# Mutating a nanobody against a bacterial sorting-domain protein

The starting design is a nanobody (VHH) that sits across several strands and an adjoining loop of its target, a bacterial secretion system C-terminal sorting domain-containing protein.

Target: MEKIYDALLAGDPSDAVVASEYILGSAYPNPFNPETSLTLALPQTARADVIVYNAMGRQVAVLNQGILPAGQHNLVFNGSNLSSGVYFVTAQIAGQTSQVQKIVLMK

Starting nanobody: QVQLVETGGGSVQAGDSLTLSCAASERPARLTMLGWYRQVPGKEREPVAALLIALDEPNYADSVEGRFTISRDNAKNTMYLRMSSLKPEDTAVYYCAARRLGGRDGGSDYWGQGTQVTVSS

Co-folded model of the target and the binder:
């Protein structure tokens, strides 16, 4: 008996839309030198823009800009040509609120 | 439409302090960073102080580190720049910004019209 399948008892259709929200995994290693990786989980195929900024808001890297299929994606950030310090990884999918995480480059 | 208005500028002597205020008519959605920038005629606008909203973490240009402090009052939609130990080289037009970094639209920023700060030696 799949009463939960009718969505009315397990949640409404808006819960399913919320479940399409992306998840940006924590960068590892962090602190890093000079390279770190992040996992981006997409419940559905969507445009995903993952961009790195320095502490003053200057863009220093684009890790992805375009459509990615549903699933998990490994994104690599290399800071070889950057100064030690704090950086921010932003991820925005299909116009949803951006996620932000701090990463620390320690050369 | 969001409007940012700077106040608190003026003429002072080297060593003096000033506090700039930046009031917003309403809070824009999805901001990532608040900031203060300055521009000397004939030069590019340069960052002075930035506050990353998600982490509530201030960062400063090397030239002002230890002398300037960015802060905010969310209830009043206002941010501040406290400037101490002012030097003649701090003379510039100061702009506040509310910034929406990232995304497919290349970001969206809101800027004030600027306030003059003049520091005499």
């Amino acid at each position: 008996m799949e009463k939960i399948y009718d969505a009315l008892l397990a949640g409404d259709p808006s819960d399913a839309v919320v479940a399409s929200e992306y998840i940006l995994g924590s960068a590892y290693p962090n602190p890093f030198n000079p390279e770190t990786s992040l996992t981006l989980a997409l419940p559905q195929t969507a445009r995903a823009d993952v961009i790195v900024y320095n502490a003053m808001g200057r863009q220093v890297a684009v890790l992805n800009q375009g459509i990615l299929p549903a699933g998990q994606h490994n994104l690599v950030f290399n800071g070889s040509n950057l100064s030690s310090g704090v950086y921010f990884v932003t991820a925005q999918i299909a116009g949803q609120t951006s996620q932000v995480q701090k990463i620390v480059l320690m050369k | 439409q969001v409007q940012l208005v700077e106040t608190g500028g003026g003429s002072v002597q080297a060593g003096d302090s000033l506090t700039l205020s930046c009031a917003a008519s309403e809070r824009p959605a999805r901001l990532t960073m608040l900031g203060w920038y300055r521009q000397v005629p004939g030069k590019e606008r340069e960052p002075v102080a930035a506050l990353l909203i998600a982490l509530d973490e201030p960062n400063y240009a090397d030239s002002v580190e230890g002398r300037f402090t960015i802060s905010r009052d969310n209830a009043k939609n206002t941010m501040y720049l406290r400037m101490s130990s002012l030097k003649p080289e701090d003379t510039a037009v100061y702009y506040c910004a509310a910034r929406r970094l990232g995304g497919r639209d290349g970001g969206s920023d809101y800027w004030g019209q600027g306030t003059q700060v003049t520091v005499s030696s």

Numbering is sequential along each chain and follows no antibody scheme. The binder's Met33, Pro47, Ala50 and Asn59 gather around the target loop at Ala55, Met56 and Gly57. In CDR2, Leu52 and Leu55 cover target Phe88, while Glu57 forms a salt bridge with target Lys102. CDR3 reaches target Tyr53, Asp49 and Arg47. All structures and binding changes described here are computed, and none has been checked by experiment.

Each variant is built on the best design so far, the incumbent, and compared with it.

## Variant 1: Thr32→Leu/Arg104→Ala

The binder's Thr32, in CDR1, has no stable contact, while Arg104, in CDR3, rests against target Arg47 and makes a backbone hydrogen bond to target Asp49. Predicted affinity falls. The variant cannot be placed reliably on the target, so its contacts cannot show which mutation is responsible.

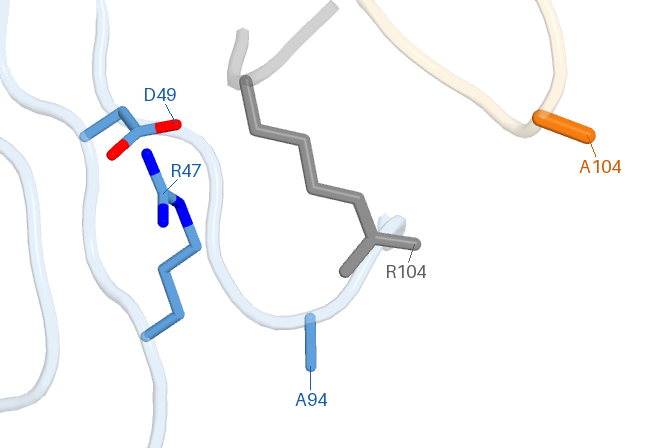
Arg104→Ala overlaid on the earlier pose, with the old side chain gray, the new one orange, and target Arg47, Asp49 and Ala94 blue. The close-ups each come from a single predicted structure, whose polar contacts are dashed; a bond that most other predictions lack is treated as absent in the text.

## Variant 2: Gly102→Arg/Gly103→Pro

In CDR3, the Gly102 backbone hydrogen-bonds to target Tyr53, and Gly103 grazes target Asp49, Ile51 and Gln92. The pair is expected to hurt. No dependable binding geometry emerges, perhaps because the loop needs backbone angles that glycine adopts more easily than other residues.

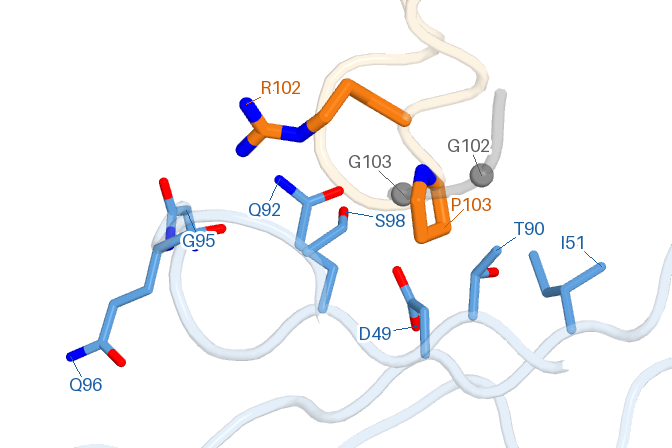
Gly102→Arg/Gly103→Pro overlaid on the earlier pose, near target Asp49, Ile51 and Gln92.

## Variant 3: Arg30→His/Arg99→Lys/Arg104→Pro

Arg30 in CDR1 brushes target Gln92 and Gly95 through Thr97. In CDR3, Arg99 skims target Met56 and Gly57, and Arg104 meets target Arg47 and Asp49. Together the mutations lower predicted affinity. The resulting pose is uncertain, and their effects cannot be separated.

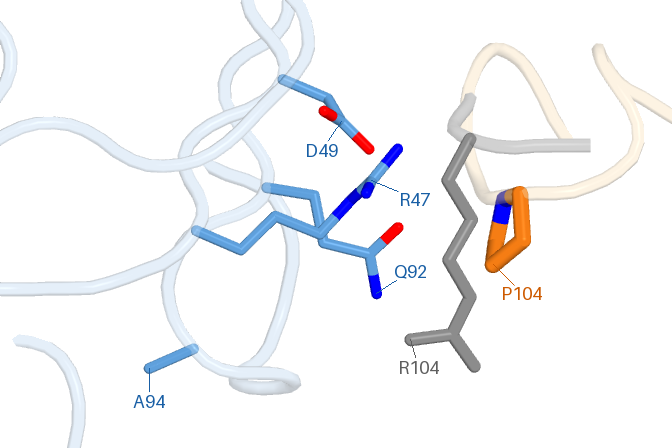
Arg104→Pro with target Arg47, Asp49, Gln92 and Ala94.

## Variant 4: Leu55→Asn

Leu55 in CDR2 lies against target Phe88 and Lys102. With asparagine there, predicted affinity falls. The new contacts are unresolved, but a polar amide is probably a poor substitute for leucine beside an aromatic ring and the hydrocarbon stem of a lysine.

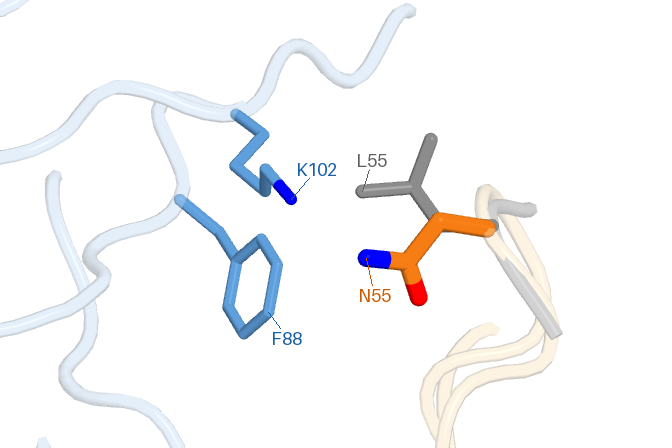
Leu55→Asn overlaid on the earlier pose, beside target Phe88 and Lys102.

## Variant 5: Leu101→Pro

Leu101 in CDR3 leans on target Tyr53 and Gly57. Proline is expected to hurt, and the complex has no well-defined arrangement. A plausible cause is that the short proline ring covers less of the target tyrosine, with nothing in this design to compensate.

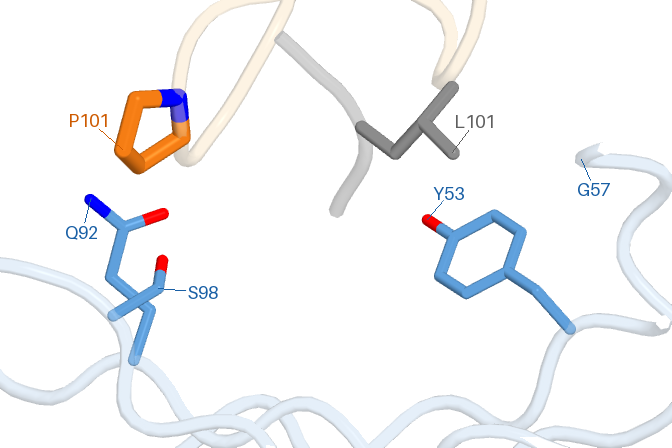
Leu101→Pro overlaid on the earlier pose, with target Tyr53, Gly57, Gln92 and Ser98.

## Variant 6: Ala54→Tyr/Leu101→Tyr

Ala54 in CDR2 just reaches target Val100, and Leu101 in CDR3 covers target Tyr53 and Gly57. Predicted affinity falls with the two tyrosines. Either ring might crowd the interface, though there is no trustworthy pose to confirm it.

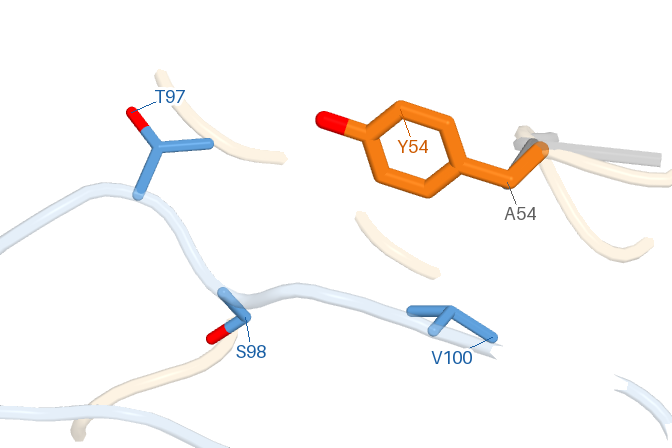
Ala54→Tyr overlaid on the earlier pose, near target Thr97, Ser98 and Val100.

## Variant 7: Leu55→Val/Asn59→Arg

Both positions are in CDR2, where Leu55 contacts target Phe88 and Lys102, and Asn59 contacts target Ala55. This combination is expected to hurt. Its placement is unclear; valine may be too short, or arginine too bulky beside the target loop.

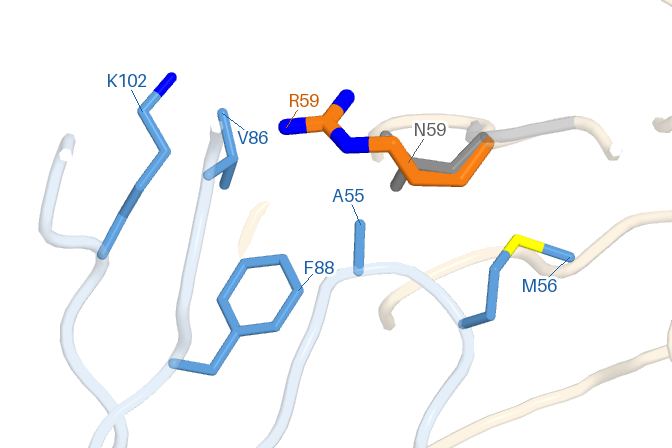
Asn59→Arg overlaid on the earlier pose, near target Ala55, Met56, Phe88 and Lys102.

## Variant 8: Leu52→Trp/Leu101→Pro

Leu52 in CDR2 sits on target Phe88 and Val100, and Leu101 in CDR3 on target Tyr53 and Gly57. Predicted affinity rises sharply, and this variant replaces the starting design as incumbent.

The nanobody shifts. Trp52 spans target Tyr53, Gly57 and Phe88 and hydrogen-bonds to the backbone of target Ala55, while Pro101 only grazes the surface. Binder Leu55 gains target Val100 and Gln101, binder Glu57 gains target Phe88, and binder Arg104 stops packing against target Arg47.

Proline alone was unfavorable in variant 5, so the gain probably comes from tryptophan or from the pairing. The indole offers a broad face and an NH donor, and may take over covering the target tyrosine.

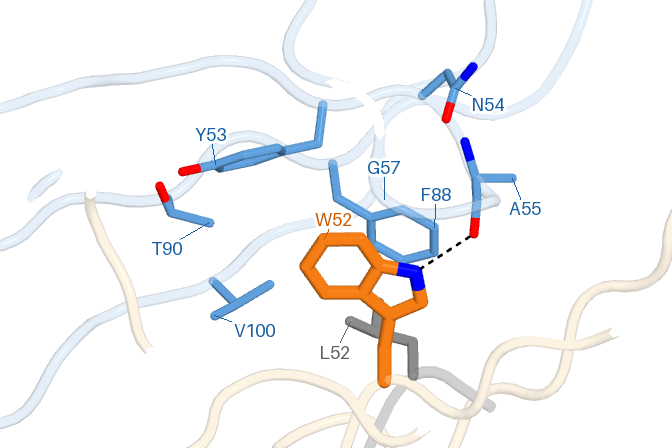
Leu52→Trp among target Tyr53, Ala55, Gly57 and Phe88.

## Variant 9: Ala29→Ser/Met33→Ile/Trp52→Phe

In CDR1, Ala29 has no lasting contact and Met33 touches target Met56 and Gly57. Trp52 in CDR2 bridges target Tyr53, Phe88 and the loop. Predicted affinity is about level, and the incumbent stays.

The pose moves, with Ser29 still free. Ile33 meets target Tyr53 and Gly57, and Phe52 meets target Tyr53, Ala55 and Phe88 without a hydrogen bond. Binder Leu55 leaves target Lys102, but binder Arg30 and Thr32 pick up target Gly95 and Thr90, respectively. The added CDR1 packing may offset the loss of the indole.

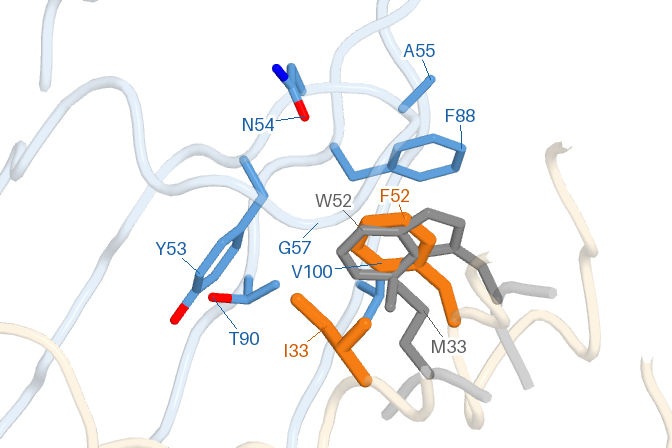
Met33→Ile/Trp52→Phe with target Tyr53, Ala55, Gly57 and Phe88.

## Variant 10: Trp52→Phe

The binder's Trp52 contacts target Tyr53, Gly57 and Phe88 and bonds to the backbone of target Ala55. With this mutation alone, predicted affinity falls steeply, and no reliable pose remains. The larger ring, its hydrogen bond, or both appear important, which suggests that the accompanying mutations in variant 9 were compensating.

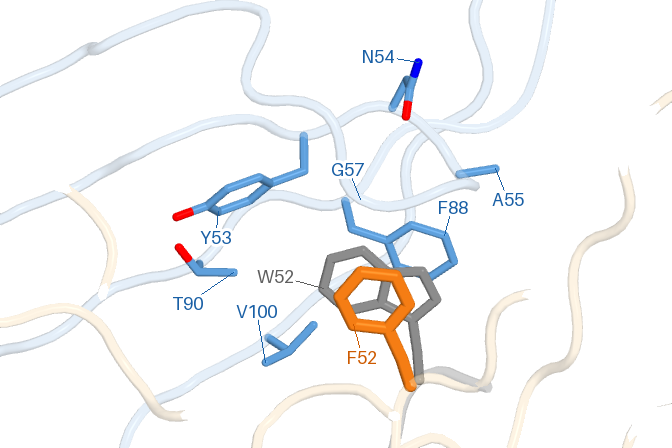
Trp52→Phe overlaid on the earlier pose, with target Tyr53, Ala55, Gly57 and Phe88.

## Variant 11: Trp52→Thr/Gly102→Asn/Asp105→Trp

Binder Trp52 occupies its site by target Tyr53 and Phe88. In CDR3, the Gly102 backbone bonds to target Tyr53, and Asp105 brushes target Gln59. These mutations are expected to hurt badly. The binding geometry is unresolved; threonine probably cannot fill the space the indole leaves, but either CDR3 change could contribute.

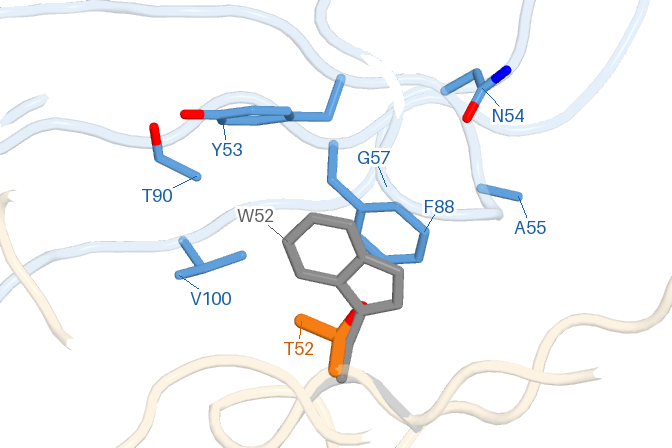
Trp52→Thr overlaid on the earlier pose, with target Tyr53, Ala55 and Phe88.

## Variant 12: Trp52→Phe/Pro101→Leu/Gly106→Glu

Binder Trp52 joins the target's aromatic pair and loop. In CDR3, Pro101 lightly touches target Tyr53, Gln92 and Ser98, and Gly106 skims target Gln59. Predicted affinity hardly changes, so the incumbent is kept.

Phe52 contacts target Ala55 and Phe88. Leu101 and Glu106 both press against target Tyr53, the glutamate adding a hydrogen bond, and binder Arg104 regains target Arg47. As in variant 9, phenylalanine seems tolerable when other residues engage the target tyrosine.

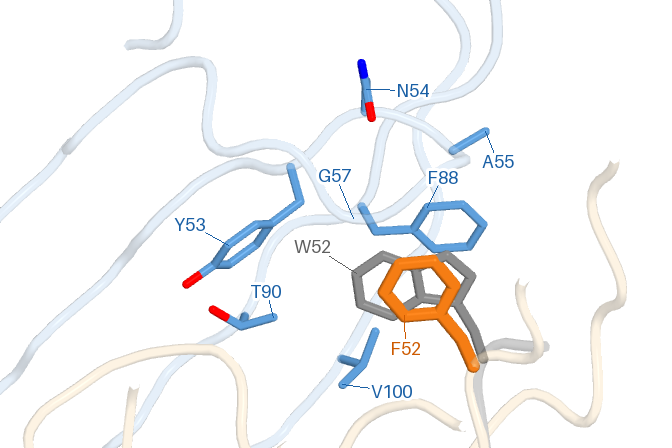
Trp52→Phe beside target Tyr53, Ala55 and Phe88.

## Variant 13: Glu57→Asp

Glu57 in CDR2 rests against target Phe88 and Lys102, forming a salt bridge with the lysine. Shortening it is expected to help, and Asp57 joins the incumbent. Aspartate keeps the same interactions, so the contacts do not explain the gain. A shorter acid may simply give up less freedom on forming the bridge.

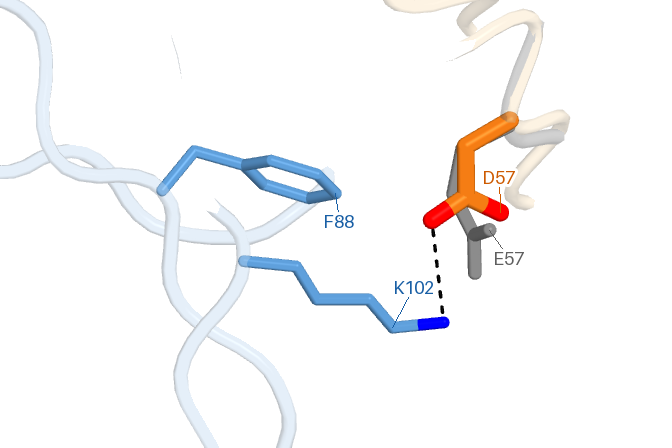
Glu57→Asp with target Phe88 and Lys102.

## Variant 14: Gly107→Asp

Gly107 in CDR3 has no persistent partner on the target. Predicted affinity holds steady, and the mutation is not kept. Aspartate finds no partner either, which probably explains the indifference.

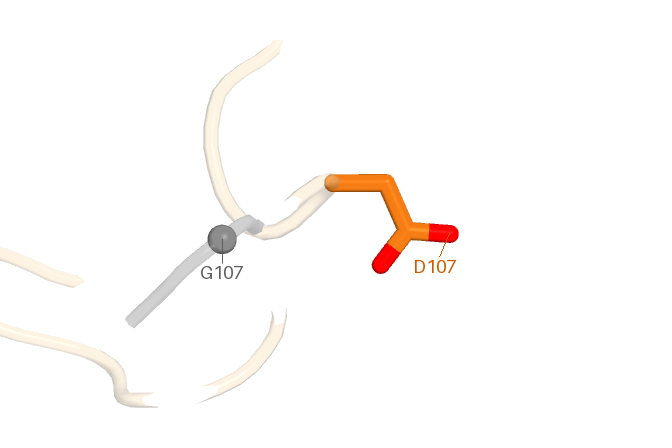
Gly107→Asp, with no target residue close enough to draw.

## Variant 15: Arg104→Ala/Gly107→Asp

In the present incumbent, binder Arg104 again lies against target Arg47, bringing two positive charges together, while binder Gly107 is free. The pair is predicted to be about neutral, leaving the incumbent in place. Neither new residue holds a contact. Arginine therefore looks dispensable in this design, perhaps because repulsion cancels the value of its packing.

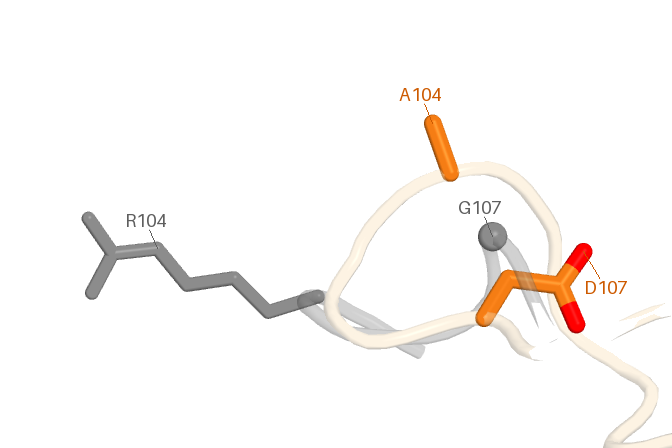
Arg104→Ala/Gly107→Asp with the old binder overlaid on the new pose and no target residue close enough to draw.

## Variant 16: Thr32→Leu/Asp105→Gly/Gly107→Asp

Thr32 in CDR1 grazes target Val100, while Asp105 and Gly107 in CDR3 make no stable contacts. Predicted affinity rises, and all three mutations enter the incumbent.

Leu32 settles on target Tyr53 and Thr90, the Gly105 backbone hydrogen-bonds to target Gln59, and Asp107 skims target Met56 through Arg58. Binder Tyr37 bonds to the backbone of target Met56, and binder Arg99 to that of target Gly57 while leaning on target Tyr53. In exchange, binder Pro101 loses its packing and backbone bond to that tyrosine, and binder Leu55 leaves target Lys102.

Leucine may extend the hydrophobic patch while glycine lets CDR3 rearrange, but neither is isolated. Context probably matters, since Leu32 was also part of the unfavorable variant 1.

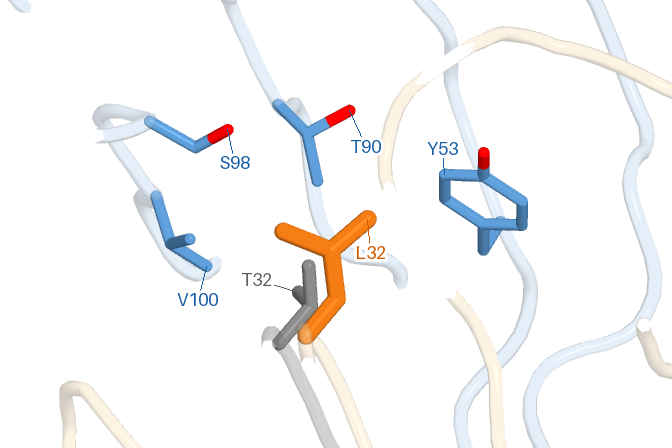
Thr32→Leu with target Tyr53, Thr90, Ser98 and Val100.

## Variant 17: Leu55→Glu

Leu55 in CDR2 now covers target Phe88, Val100 and Gln101. Glutamate is expected to hurt and is not retained. It keeps only target Val100, while binder Trp52 loses target Gly57 and binder Ala54 loses target Val100. As with asparagine, a polar group seems ill suited to this largely nonpolar patch.

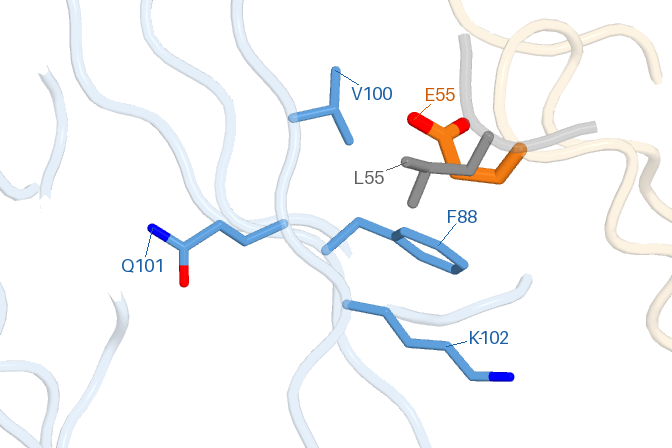
Leu55→Glu with target Phe88, Val100, Gln101 and Lys102.

## Variant 18: Leu32→Val/Asp107→Ser

Leu32 in CDR1 lies on target Tyr53 and Thr90, and Asp107 in CDR3 brushes target Met56 through Arg58. Predicted affinity falls a long way, and the incumbent stands.

Val32 only grazes target Ser98, and Ser107 has no steady partner. Binder Gly102 and Gly103 lose their backbone bonds to target Gln65, with Gly102 turning to target Tyr53, and binder Asp57 loses its packing against target Lys102. Valine's shorter reach is the likelier cause, given how little position 107 mattered in variant 14, though serine cannot be excluded.

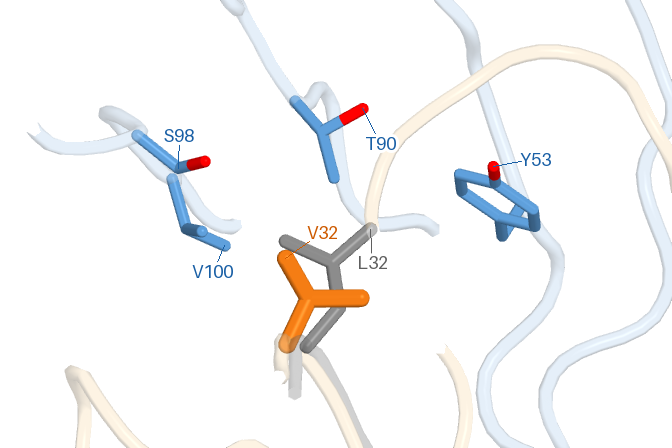
Leu32→Val with target Tyr53, Thr90, Ser98 and Val100.

## The resulting design

The best design is variant 16, carrying Thr32→Leu/Leu52→Trp/Glu57→Asp/Leu101→Pro/Asp105→Gly/Gly107→Asp. Its predicted affinity is far above that of the start, and its interface is modelled with confidence.

Final nanobody: QVQLVETGGGSVQAGDSLTLSCAASERPARLLMLGWYRQVPGKEREPVAALWIALDDPNYADSVEGRFTISRDNAKNTMYLRMSSLKPEDTAVYYCAARRPGGRGGDSDYWGQGTQVTVSS

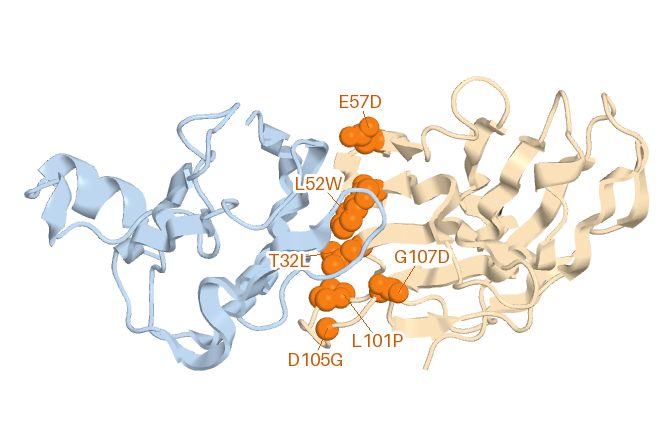
The whole final complex, with the target pale blue, the binder pale orange and the side chains that differ from the start as orange spheres.

## What this target wants from a binder

The predictions favor hydrophobic cover over target Tyr53, Phe88, Thr90 and Val100. On the binder, that means tryptophan at 52, which also bonds to the target backbone, leucine at 55 and probably leucine at 32. An acid at binder position 57 pairs with target Lys102, and aspartate is preferred to glutamate.

Around this core, the favored design holds the target's Ala55 to Gly57 loop through packing from binder Met33, Pro47, Ala50 and Asn59 and hydrogen bonds from binder Tyr37 and Arg99. Its glycine-rich CDR3 uses the backbone of residues 102 to 106 to bond with target Gln65 and Gln59. The side chains at binder positions 104 and 107 appear to matter less.

The predictions argue against polar residues at binder position 55, against shrinking Trp52 without other support for target Tyr53, and against introducing Pro101 alone into the starting design. More tentatively, because these mutations came with others, they also disfavor shortening Leu32 or replacing Gly102 and Gly103.